# Fitting a helical minibinder to an Escherichia coli prophage protein

Our starting design was a 78-residue minibinder that laid two helices along an arginine-rich helix of its target, a putative prophage protein from Escherichia coli.

Starting design: MKEKILSAIDDAFLEQAKTLSAMLDELYEAYNKGELSYDEADDIFEVIDRMSERFAKDVDFHVDYVEMLNDLEKALRR

Target: MYQFSENVPKYINAYRFIVWNGLHGVTELDLLDECHVISGRNYLTEIEREAHITLRRRKFDNVYGGQHSRYYIECQEDMLKAINLANRKYSGAFTKADIIELKRMYPKRTIAAKVDQCRRRLTRAVMRLVSCRRSGRRSHWGERGA

The two are predicted to dock like this:
Amino acid sequence: MYQFSENVPKYINAYRFIVWNGLHGVTELDLLDECHVISGRNYLTEIEREAHITLRRRKFDNVYGGQHSRYYIECQEDMLKAINLANRKYSGAFTKADIIELKRMYPKRTIAAKVDQCRRRLTRAVMRLVSCRRSGRRSHWGERGA
Amino acid sequence: MKEKILSAIDDAFLEQAKTLSAMLDELYEAYNKGELSYDEADDIFEVIDRMSERFAKDVDFHVDYVEMLNDLEKALRR
Repeated sequence: MYQFSENVPKYINAYRFIVWNGLHGVTELDLLDECHVISGRNYLTEIEREAHITLRRRKFDNVYGGQHSRYYIECQEDMLKAINLANRKYSGAFTKADIIELKRMYPKRTIAAKVDQCRRRLTRAVMRLVSCRRSGRRSHWGERGA
Repeated sequence: MKEKILSAIDDAFLEQAKTLSAMLDELYEAYNKGELSYDEADDIFEVIDRMSERFAKDVDFHVDYVEMLNDLEKALRR
């Protein structure tokens, strides 16, 4: 579980907060309130850039330009990439015990990946059906009408 | 008459595929908006996934059977 610490740099508290709460989503306001960082969005975009992950976003339109977004870490792979980044920047940002607990929290596959796999199954079935229908029509039309 | 019935069967399969695809779209949209937790979305997904597996098997059976009959008819030819 995340707990704020005065014994680490503010950016480490931000990284810890983002990873511990990433499944449920983190906003810039959450980071201000819980980690006392004014530019929490910078850490979120830094994670995307430097850990090479894409954080799912959901907008809250209380300000022009969609300034309020909720950012999510959706799977174990992305969570571990964010942890690796944090630990490279600050040794012990996440302990072995933290990693074990976070692995139990995060799913292995995103909903997006599951939906995509299922949609590909549907598409393949449809393509097979259409191909069979067209082949049968050509064979039927190619016969002497009997 | 034979063509009309086969076309109706094909149309029914295509319509079922459209329905399953729409369910996936609605599920993902609700999840993406934050209206569903991961666990809630996953539970619903499992129902749709099971339906889509059954659909794919039904299409495979139908296509295999039709192709088998067409091959047999060609082999036996007049």

The binder's L14, L20, L24, F45 and F55 covered a nonpolar stripe running from target V115 to L129. Acidic side chains paired with the flanking positive charges, and binder Y31 reached target R56. All structures here were generated by a model, and all binding effects were predicted from them rather than measured.

Each mutant was built on, and compared with, the best design so far, which we'll call the reference.

## 1. F13W/Y31G

Binder F13 grazed target L129, while Y31 hydrogen-bonded to R56 and lay against R56 and I111. This mutant was predicted to bind more weakly. W13 settled onto L129, but G31 kept almost no contact, so losing the tyrosine probably outweighed any gain.

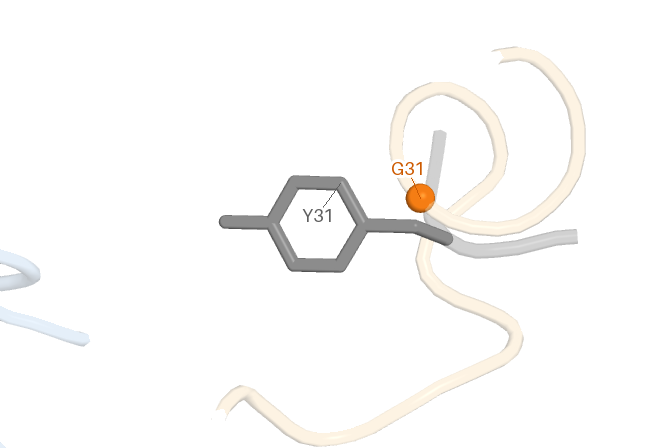
Y31G, with the old binder overlaid on the new pose, old in gray and new in orange; target residues, blue in close-ups, were too distant to draw. Dashes in these pictures mark polar contacts in a single prediction; some don't hold up in repeat predictions, and the text doesn't count them.

## 2. D25S/S52A/V66A

Here binder D25 formed a salt bridge with target R119, S52 hydrogen-bonded to R121, and V66 touched C132. Predicted binding was about the same. S25 held R119 through a hydrogen bond and A52 met L122, perhaps offsetting the reduced contact with R121 and C132.

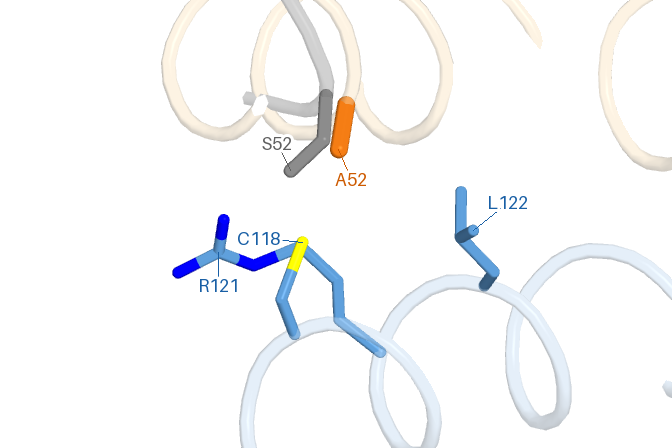
S52A beside target C118, R121 and L122.

## 3. K33R/A41S/D64G

The backbone of binder K33 hydrogen-bonded to target R58, A41 rested on I111, and D64 paired with R128. The mutant was predicted to bind about as tightly as the reference. S41 still touched I111, while the other two links disappeared, suggesting that neither was essential.

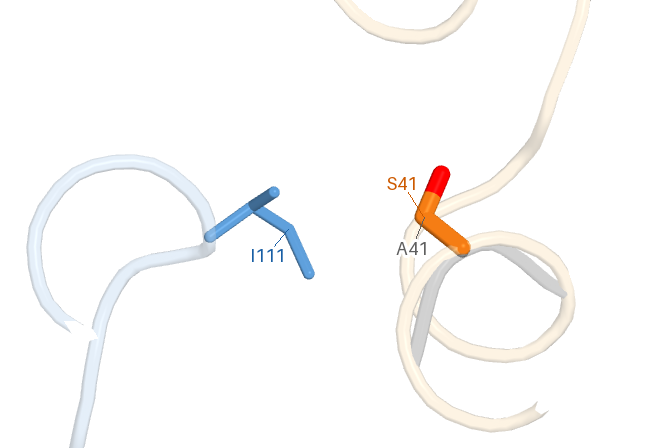
A41S next to target I111.

## 4. K33E/A41E

Next, the same binder positions facing target R58 and I111 both became glutamate. The prediction was weaker binding. E41 still touched I111, but binder Y38 lost its contacts with target R109 and T110. Since serine had been tolerated at 41, a larger, charged side chain may have disturbed this corner.

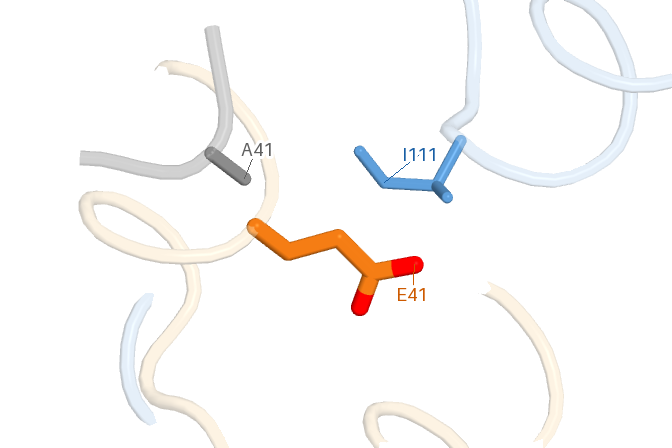
A41E next to target I111.

## 5. A56F/R78N

Binder A56 sat against target R121, and R78 had no lasting contact. Predicted binding hardly moved. F56 spread onto L122 and A125, but lost contacts elsewhere, including the hydrogen bond from binder S21 to target R119, may have cancelled the benefit.

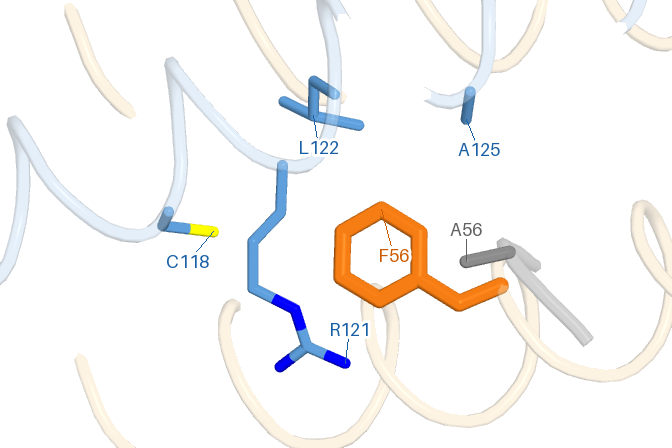
A56F among target C118, R121, L122 and A125.

## 6. F13Y/D64S/R78E

Of these binder residues, F13 skimmed target L129, D64 bridged to R128, and R78 had no steady partner. The mutant was predicted to bind much as before. Y13 and S64 made only glancing contact, again suggesting that D64's salt bridge was dispensable.

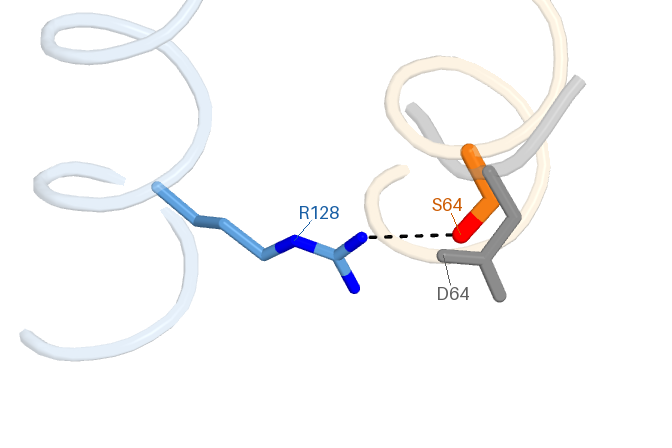
D64S near target R128.

## 7. D10E/D42A/F45Y

Binder D10 and D42 paired with target R133 and K114, respectively, while F45 covered K114, V115 and C118. These mutations left predicted binding essentially unchanged. E10 kept its bridge and reached L129, and Y45 traded V115 for a hydrogen bond to the K114 backbone. A42 lost its salt bridge, possibly balancing those additions.

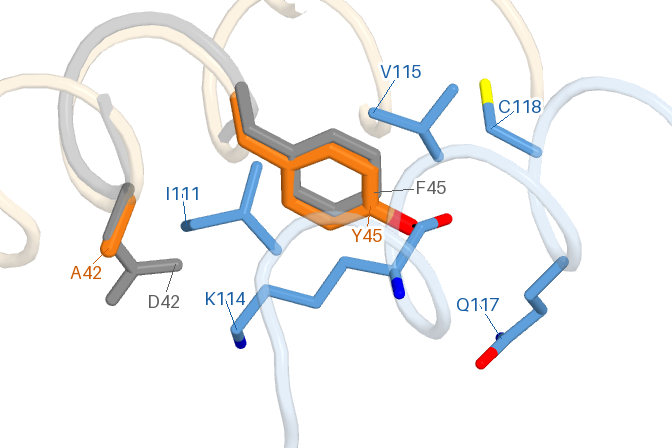
F45Y/D42A with target I111, K114, V115, Q117 and C118.

## 8. D25S/D42E/F45L

Recall that binder D25 paired with target R119, D42 paired with K114, and F45 lay across K114, V115 and C118. This combination was predicted to bind more tightly and became the reference, carrying all three mutations forward.

S25 hydrogen-bonded to R119, E42 retained the K114 bridge, and L45 contacted I111, K114 and V115. Binder Y28, Y38 and D49 gained packing against target V115, L23 and C118, respectively. Since D25S had appeared in a neutral mutant, the smaller leucine and longer acid may have improved the fit, though neither was tested alone.

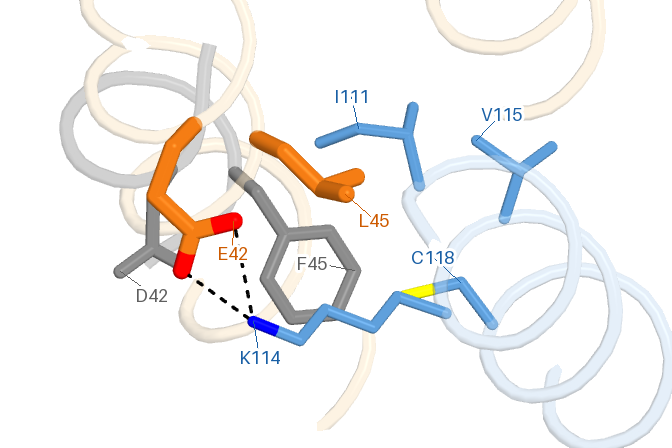
F45L/D42E with target I111, K114, V115 and C118.

## 9. L14Y/Y31Q/D49Q

In the new reference, binder L14 touched target L129, Y31 held R56 and I111, and D49 met C118 while pairing with R121. The mutant was predicted to bind far more weakly. Although Y14 added V130 and R133, Q31 let go of R56 and Q49 lost the salt bridge. Either loss could have mattered, as could the extra bulk at 14.

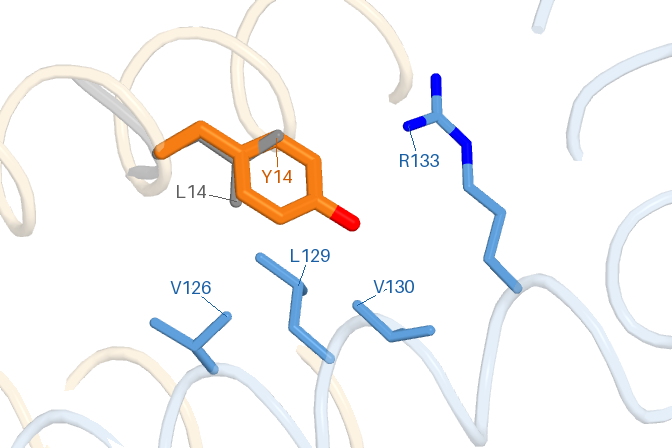
L14Y near target V126, L129, V130 and R133, with the old binder overlaid on the new pose.

## 10. Y31L/L45Q

Binder Y31 and L45 shared target I111, with Y31 also holding R56 and L45 touching K114 and V115. Far weaker binding was predicted. The mutant could not be placed reliably, so its contacts were unknown. Plausibly, removing the tyrosine while putting a polar amide against nonpolar residues undermined this end of the interface.

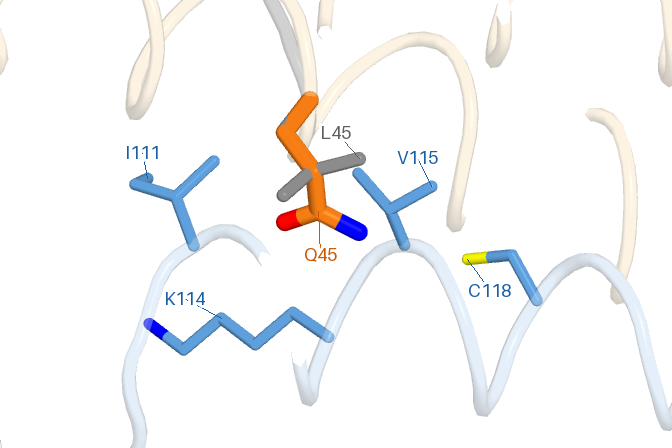
L45Q, overlaid on the earlier design's pose, beside target I111, K114, V115 and C118.

## 11. K2L/N32E/E53D

Binder K2 had no regular partner, N32 hydrogen-bonded to target R56, and E53 bridged to R121. In predicted binding, this mutant roughly matched the reference. E32 gained a salt bridge to R56 while the shorter D53 lost the one to R121, apparently an even trade.

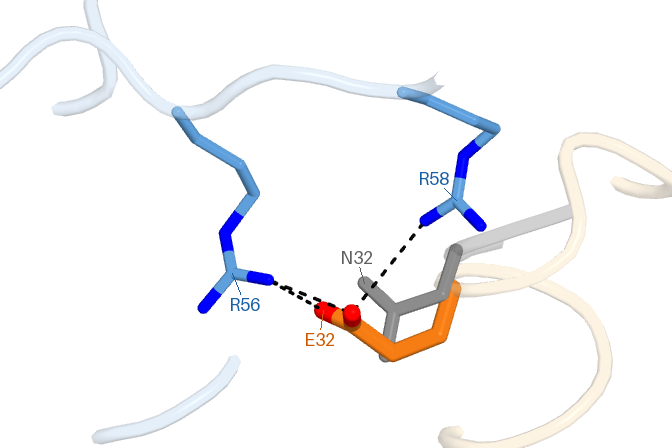
N32E near target R56 and R58.

## 12. E3Q/Y31I/A41Y

Binder E3 made no consistent contact, Y31 engaged target R56 and I111, and A41 now only brushed I111. This mutant was predicted to bind far more weakly. The binder shifted: Q3 met W141 and Y41 met I111, but I31 disengaged, and hydrogen bonds to target R119 vanished. Losing Y31, crowding at 41, or both may have displaced it.

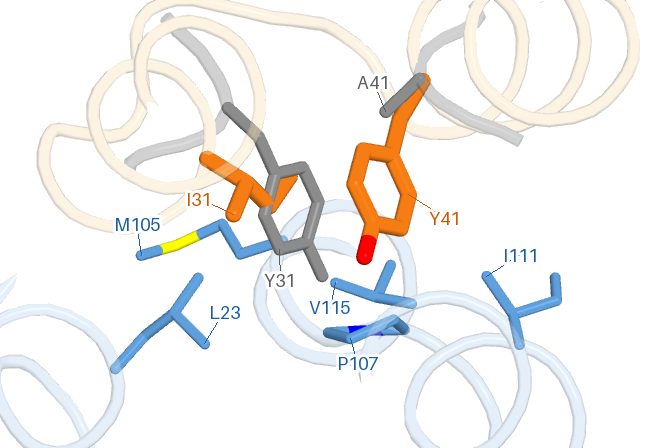
Y31I/A41Y with target L23, M105, P107, I111 and V115, the old binder overlaid on the new pose.

## 13. L14I/S52M

Binder L14 leaned on target L129, while S52 hydrogen-bonded to R121 and touched L122. The pair of mutations weakened predicted binding. I14 kept L129, and M52 lay against C118 and L122, but both positions 52 and 53 lost R121. Alanine at 52 had been tolerated with similar losses, so methionine's bulk or isoleucine's branching seemed a likelier cause.

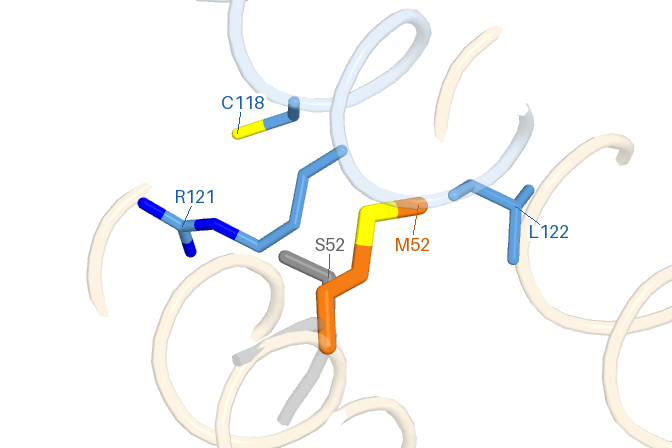
S52M beside target C118, R121 and L122.

## 14. E67K/N70D

At the interface's edge, binder E67 lightly touched target R128 and C132, and N70 grazed G136. Predicted binding stayed about level. K67 put a positive charge near R128, perhaps offsetting a new hydrogen bond from D70 to target S139.

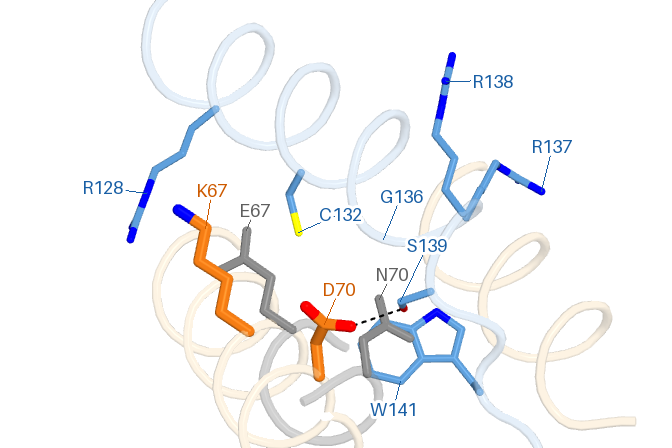
E67K/N70D with nearby target residues, including R128, C132, G136 and S139.

## 15. M1L/A56V

Binder M1 lacked a stable contact, and A56 rested on target R121. The mutant was predicted to bind about equally well. V56 added A125, but binder D49 and E53 lost their contacts with target C118 and R121, respectively, which may have erased the gain.

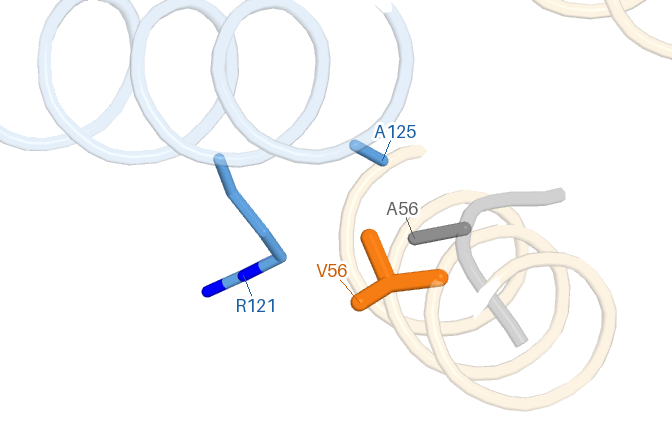
A56V beside target R121 and A125.

## 16. S7G/S37N

Binder S7 had originally hydrogen-bonded to target R133, but in the reference neither it nor the loop residue S37 contacted the target consistently. This mutant was predicted to bind more tightly and became the reference. Neither G7 nor N37 found a steady partner, so the contacts did not explain the improvement.

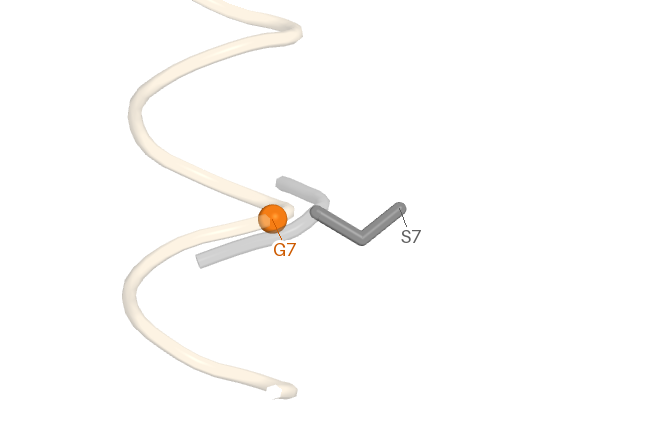
S7G, with no target residue near enough to draw.

## What the target asked of a binder

The best design overall was S7G/D25S/S37N/D42E/F45L, predicted to bind far more tightly than the start, with a confidently modelled interface.

Final design: MKEKILGAIDDAFLEQAKTLSAMLSELYEAYNKGELNYDEAEDILEVIDRMSERFAKDVDFHVDYVEMLNDLEKALRR

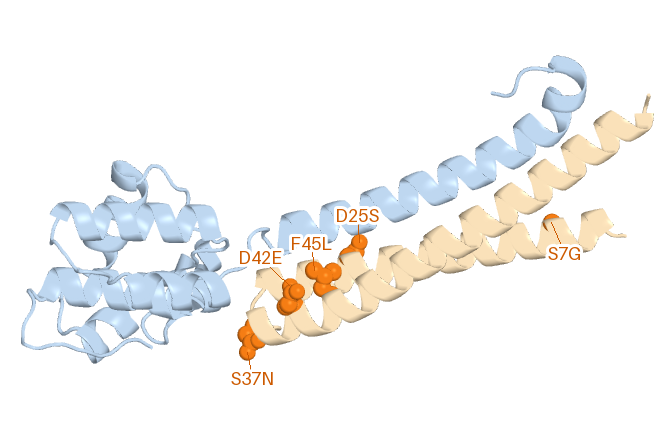
The final complex, with the target pale blue, the binder pale orange and the mutated side chains as orange spheres.

So what should you take away? The predictions favored a nonpolar core, with binder L14, L20, L24, L45, F55, V59 and V63 covering the target helix from I111 to C132. Around it, they favored acids facing positive charges: binder E42 at target K114, D49 and E53 at R121, D60 at R128, and D10 and D11 at R133. Not every bridge seemed necessary, since serine served at binder 25 and 64.

They also favored keeping binder Y31, whose ring and hydroxyl suited target I111 and R56. Every mutant replacing it was predicted to bind more weakly, although each carried other mutations too. With that same caution, the predictions argued for keeping leucine at 14 and small side chains at 41 and 52, and for avoiding glutamine at 45 or 49.